The target was DNA primase from Pseudonocardiaceae.

Target sequence: MTQPAPAWLRELAAARAHYEETFGWPVAVQVGQRQLAVALGQVLDAITMPAGLADQVNQQLGIAMLSGPVIAHPDGGRWTFLTQAATMMRGDLVDGLDGREVRHAGAGAYTVVPTESGDGGWRWISEPRPHQMLPSAYAVIATARRLCAASAAA

Starting binder sequence: PDLSELVRRLGLTDEELRRIFDAFMRAFGLEFPPGMDVRTRAGWAWDIASPAEQAYLQRRMEEVARAR

Modelled complex:
Amino acid sequence: MTQPAPAWLRELAAARAHYEETFGWPVAVQVGQRQLAVALGQVLDAITMPAGLADQVNQQLGIAMLSGPVIAHPDGGRWTFLTQAATMMRGDLVDGLDGREVRHAGAGAYTVVPTESGDGGWRWISEPRPHQMLPSAYAVIATARRLCAASAAA
Amino acid sequence: PDLSELVRRLGLTDEELRRIFDAFMRAFGLEFPPGMDVRTRAGWAWDIASPAEQAYLQRRMEEVARAR
Repeated sequence: MTQPAPAWLRELAAARAHYEETFGWPVAVQVGQRQLAVALGQVLDAITMPAGLADQVNQQLGIAMLSGPVIAHPDGGRWTFLTQAATMMRGDLVDGLDGREVRHAGAGAYTVVPTESGDGGWRWISEPRPHQMLPSAYAVIATARRLCAASAAA
Repeated sequence: PDLSELVRRLGLTDEELRRIFDAFMRAFGLEFPPGMDVRTRAGWAWDIASPAEQAYLQRRMEEVARAR
């Protein structure tokens, strides 16, 4: 009946504990996918967008001293910004960004967080740091809107 | 302690084991695929659990067995 846990599961469980202890993030092990995912809506939300736009957004946030953790998806085409949870304005935060593929995820959703082994090709573009204040979801989205508006006018 | 021996000694059913370990797995952030064998996932969760977590699980198992 009892079988030892696979080494990969032990490693994921340890990494989950590390994220929770170091950052206070509610990370779960998704055993079927062999990955770590952070539960959104309480501590964190996520904003995902195409990598080209995301790179510009990240640069602008850095200039404004509002940068935070950013994850590259395995396909190389999208990046995810981890933000403060958007507690008050949970409507369509990305309204008006139709066709730009900017998506918000909050309560009831997860986003994958990278592991040291680089499972599945998820990697940090910008790593979290202990005690880092996360950017607001509104700051990330406002920056994206400005850049999209600038592109349309050019 | 050995989980198989505890389950046998306390006469726990698969349903009782599922309730105890699924609640623990939710609390400790382990999300197993639906339909995975209950004894396999309990065994894996037990094997990665700390001694304090195993003690907690053992107390829960004993409480459930006494309540029948």

Every structure and binding outcome described here came from computation rather than experiment.

The first trial looked at R to E at binder position 26, and the prediction was essentially no change in binding. Neither side chain made a lasting contact with the target from this site in helix 2, which probably explained why a charge reversal was tolerated. The starting design remained the reference, the best design so far and the basis for the next mutation.

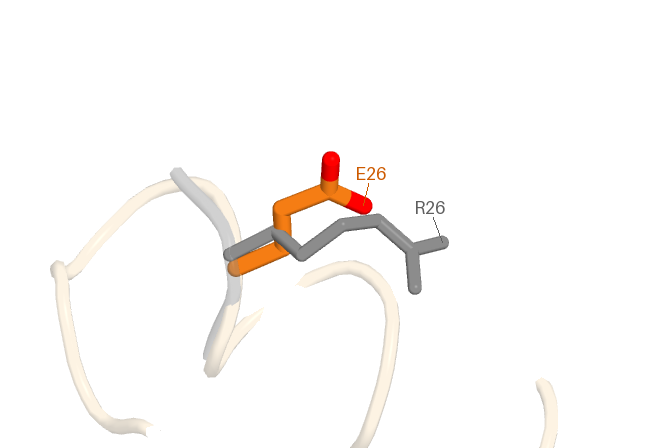
R to E at position 26, with the old side chain gray and the new one orange; target residues, blue in close-ups, were too distant to be drawn here. Here and below, any dashes link polar atoms that lie close in one sampled model; some don't hold up in repeat predictions, and the text doesn't count them.

The modeled complex suggested that R to L at position 39 left binding about level with the reference. In helix 3, arginine had rested against the target's M1, and leucine did the same. That contact apparently needed only a stretch of hydrocarbon, which both residues supplied. R39 was retained.

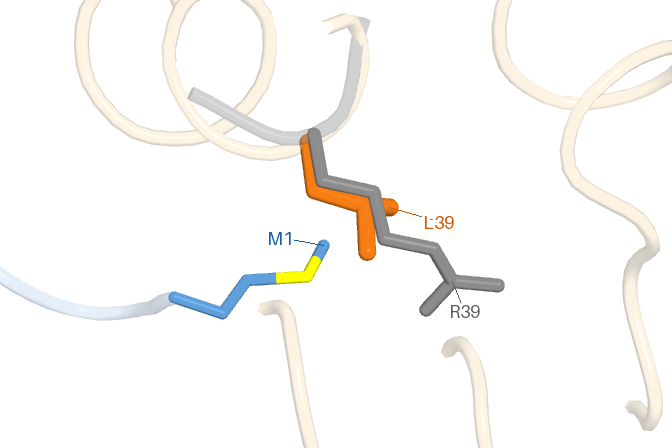
R to L at position 39, with target M1.

For W to H at position 44, the computed verdict was a loss. This helix 3 tryptophan had lain against target A5, P6 and L9. Histidine kept A5 and L9, lost P6, touched Q3 and hydrogen bonded to the target backbone at Q3 and P4. Binder I48 also gained contacts with target A5, L9 and A13. These additions seemingly could not replace a broad ring covering a nonpolar patch, and W44 stayed.

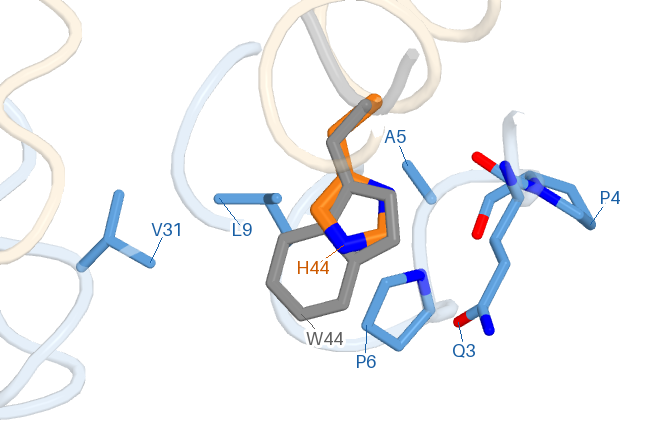
W to H at position 44, with target Q3, P4, A5, P6, L9 and V31.

The mutation S to R at position 4 was predicted to be neutral for binding. The helix 1 serine had hydrogen bonded to the backbone of target T2, whereas arginine reached the backbone of M1. This looked like an even exchange at the tip of the target chain, and the reference was unchanged.

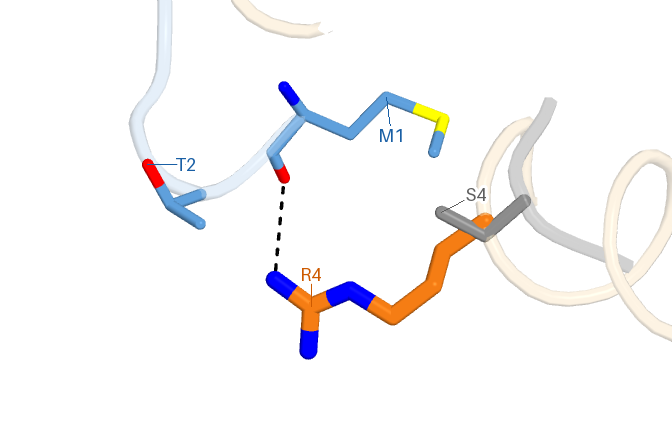
S to R at position 4, with target M1 and T2.

The next trial examined E to Q at position 53, and the prediction was enhanced binding. Neither residue held a steady contact with the target from helix 4, so the contacts did not explain the gain. Removing a negative charge might have acted indirectly, through electrostatics or the binder's own fold. The design with Q53 became the reference.

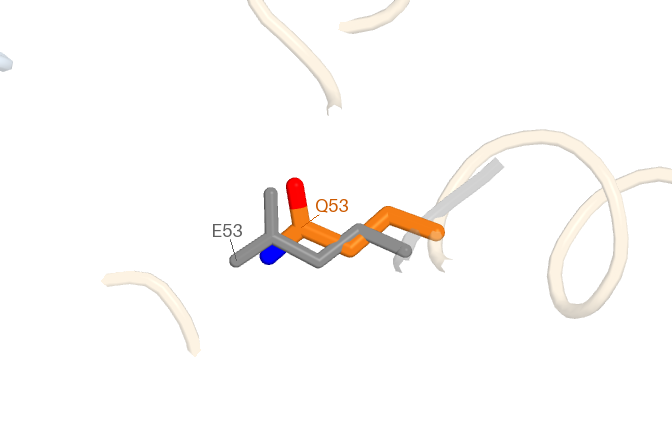
E to Q at position 53, with no target residue near enough to be drawn.

With L to W at position 3, the model suggested binding much like that of the reference. Leucine in helix 1 had no regular partner on the target, while the larger tryptophan reached target T2. An extra contact with this terminal loop appeared to be worth little, and the mutation was not kept.

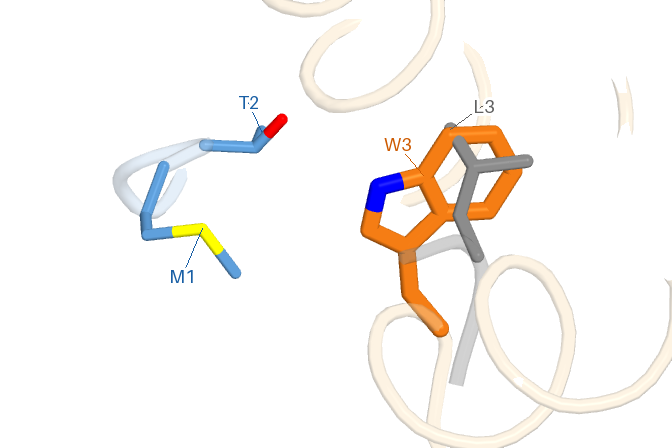
L to W at position 3, with target M1 and T2.

The computed verdict on D to N at position 47 was a loss. The helix 3 aspartate had sat against target P4 and A5, hydrogen bonded to the A5 backbone, and engaged target R10 through both its own backbone and a salt bridge. Asparagine preserved the P4 and A5 interactions and still made a hydrogen bond to R10, but the salt bridge was gone. Since the two side chains were so close in shape, the missing negative charge was the likely cause. D47 was retained.

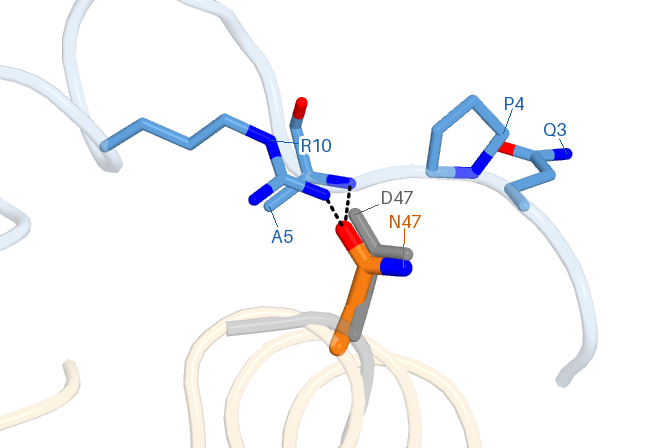
D to N at position 47, with target Q3, P4, A5 and R10.

Changing G to S at position 43 was expected neither to help nor to hurt binding. Glycine in helix 3 had only grazed target Q3. Serine settled against it and hydrogen bonded to its backbone, while binder S4 picked up a contact with target M1. The new hydrogen bond may merely have replaced bonds to water. The reference kept G43.

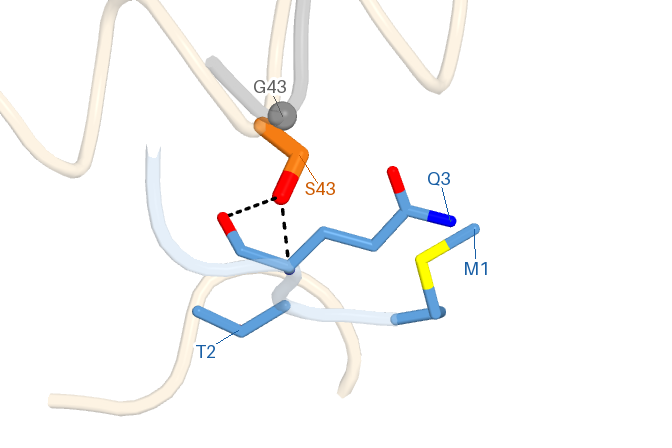
G to S at position 43, with target M1, T2 and Q3.

Another trial looked at W to N at position 44, and the prediction was greatly reduced binding. Tryptophan had covered target A5, P6 and L9, but the asparagine variant could not be placed reliably on the target, so its contacts were unknown. Together with the histidine result, this suggested a need for a large, mostly nonpolar surface, with the smaller, nonaromatic replacement faring worse. The mutation was discarded.

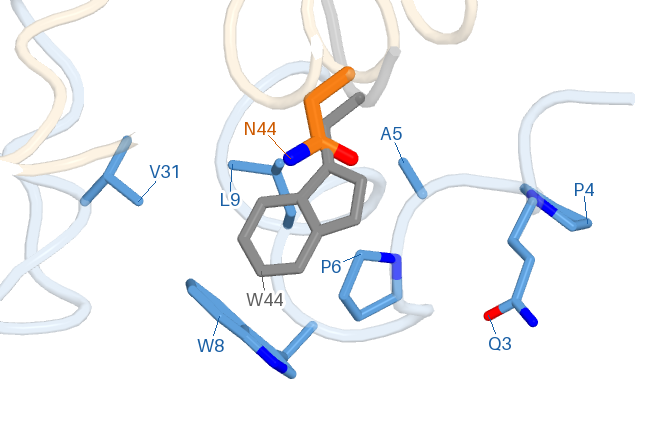
W to N at position 44, with target residues including A5, P6, W8 and L9.

The modeled complex indicated that S to A at position 4 did not appreciably change binding. In the current reference, serine only brushed target M1 and T2, and alanine did likewise. With serine, arginine and alanine all faring alike, this side chain seemed to contribute little. S4 stayed.

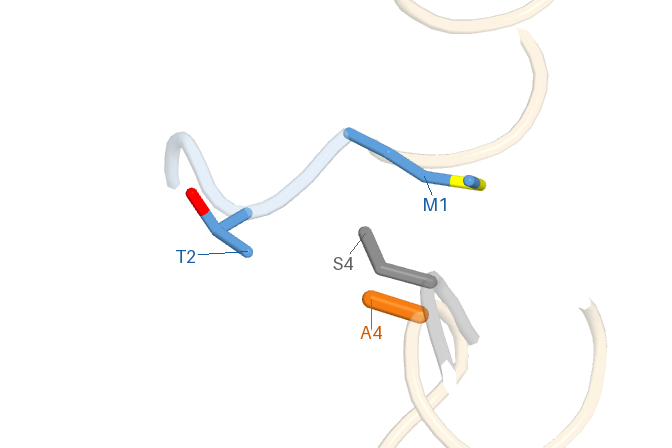
S to A at position 4, with target M1 and T2.

For L to Y at position 30, the predicted verdict was neutral. This loop leucine had leaned on V29 in a target strand, and tyrosine kept that contact while extending to target A13. Binder E31 shifted its packing from target A28 to Q30, and binder I48 gained target L9 and A13. The site apparently had room for a ring without rewarding it, so L30 remained.

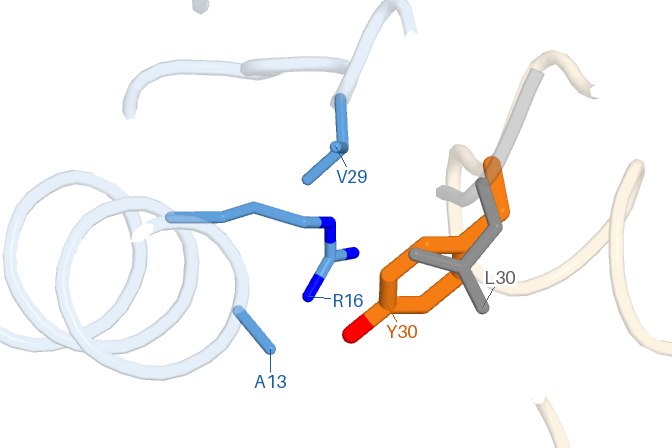
L to Y at position 30, with target A13, R16 and V29.

The mutation V to W at position 7 was computed to make no real difference to binding. Although this helix 1 valine had touched target M1 in the starting design, it had no persistent contact in the reference, and tryptophan found none either. Binder S4 gained a contact with M1, again without evident benefit. The mutation was set aside.

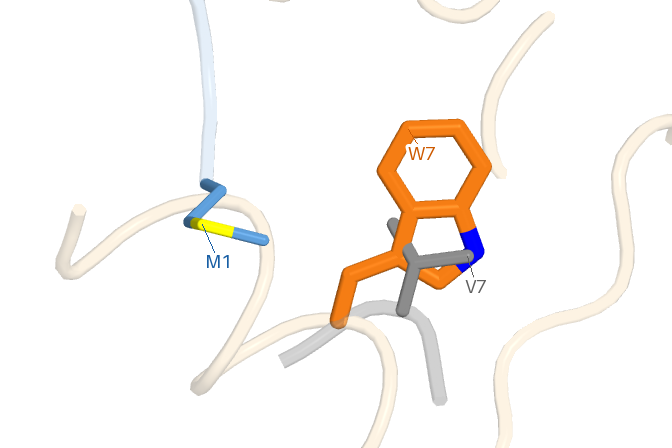
V to W at position 7, with target M1.

The following trial examined F to I at position 32, and the prediction was sharply reduced binding. From the binder's loop, phenylalanine had touched both L9 in a target helix and V31 just beyond the target strand. With isoleucine, no trustworthy arrangement of the complex emerged. Both residues were hydrophobic, so the reach and flat shape of the ring probably mattered more than nonpolar character alone. F32 was retained.

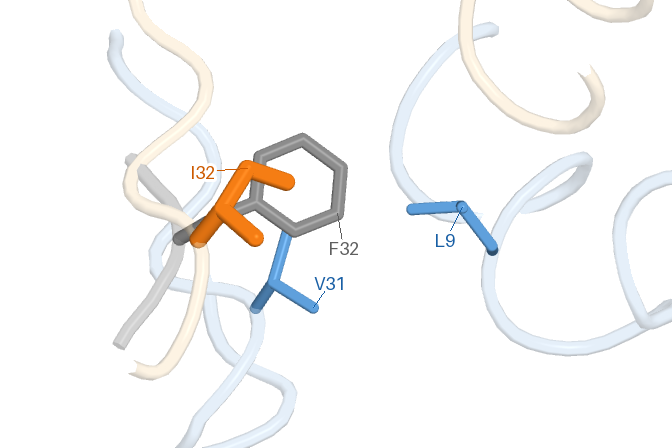
F to I at position 32, with target L9 and V31.

The modeled complex suggested that F to Q at position 28 tightened binding relative to the reference. At the end of helix 2, both residues hydrogen bonded to target R16 through their own backbone, leaving the gain unexplained by contacts. A polar side chain might have better suited the local surroundings or the shape of the adjoining loop. Q28 joined Q53 in the new reference.

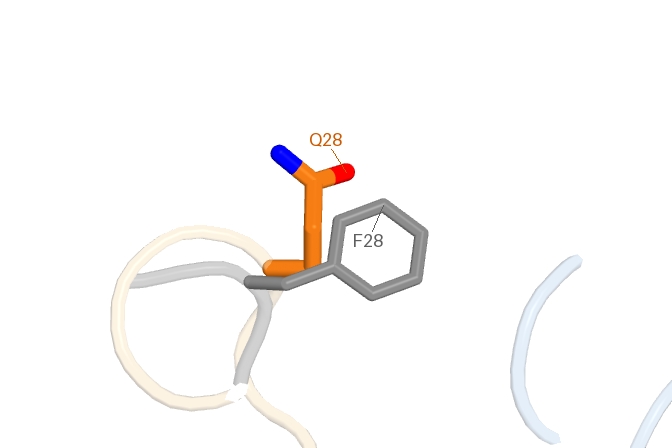
F to Q at position 28, with no target residue close enough to be shown.

The computed verdict on L to D at position 30 was a large loss. Leucine had made a nonpolar contact with target V29, whereas the aspartate variant's position on the target was too uncertain to interpret. Because tyrosine had been tolerated, the likely problem was a short, charged side chain where a hydrophobic surface was needed. The reference kept L30.

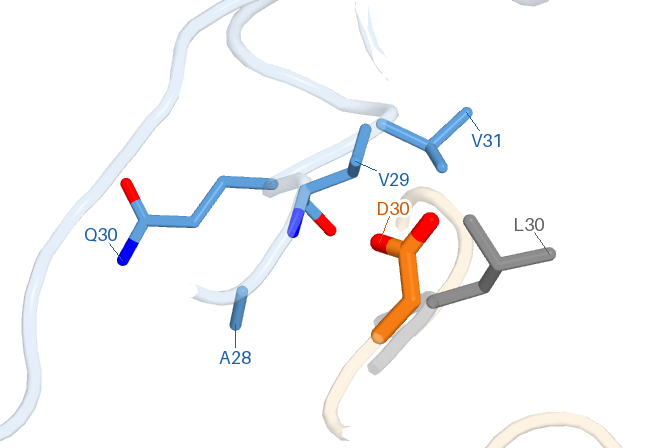
L to D at position 30, with the variant laid onto the earlier design's pose beside target A28, V29, Q30 and V31.

Changing G to R at position 29 was predicted to help binding. The loop glycine had offered a hydrogen bond between its backbone and that of target V29. Arginine preserved it and laid its long side chain against target P26, V27 and A28. It also brought a positive charge close to target R16, but the added packing apparently outweighed any repulsion. R29 was carried into the reference.

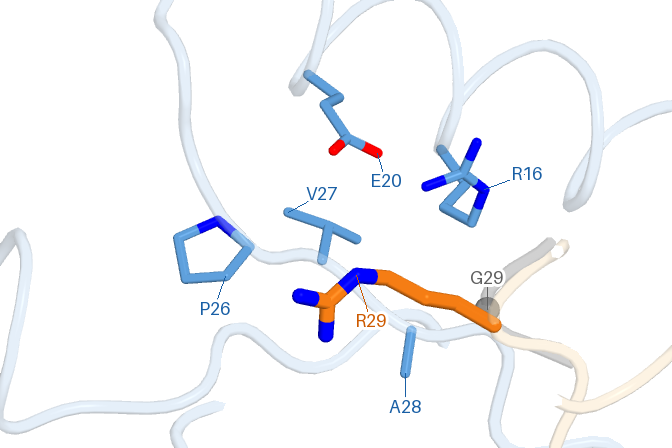
G to R at position 29, with target R16, E20, P26, V27 and A28.

The best design overall combined E to Q at position 53, F to Q at position 28 and G to R at position 29. It was predicted to bind far better than the starting design, and its interface was modeled with confidence.

Final binder sequence: PDLSELVRRLGLTDEELRRIFDAFMRAQRLEFPPGMDVRTRAGWAWDIASPAQQAYLQRRMEEVARAR

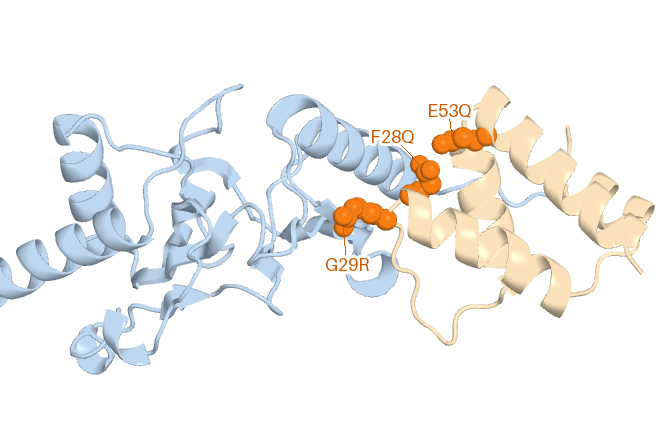
The whole final complex, with the target pale blue, the binder pale orange and the side chains that differed from the start shown as orange spheres.

Taken together, the predictions favored a binder that held this target with both a loop and a helix. In the loop, binder R29 and E31 made backbone hydrogen bonds with target V29, and E31 also bonded to target V31 and Y110. Binder P33 rested on target V31 and G32, though neither E31 nor P33 was varied. The favored side chains were a long arginine rather than glycine at position 29, leucine or tyrosine at 30, and an aromatic ring at 32. In helix 3, the predictions favored tryptophan at 44 against target A5, P6, W8 and L9, and a negative charge at 47 facing target R10, which binder I48 also touched. Glutamine was preferred at binder positions 28 and 53, for reasons the contacts did not reveal.

Extra contacts with target M1, T2 and Q3 brought no predicted benefit. The changes to avoid, according to the models, were smaller polar residues at binder position 44, aspartate at 30, isoleucine in place of the ring at 32, and loss of the charge at 47.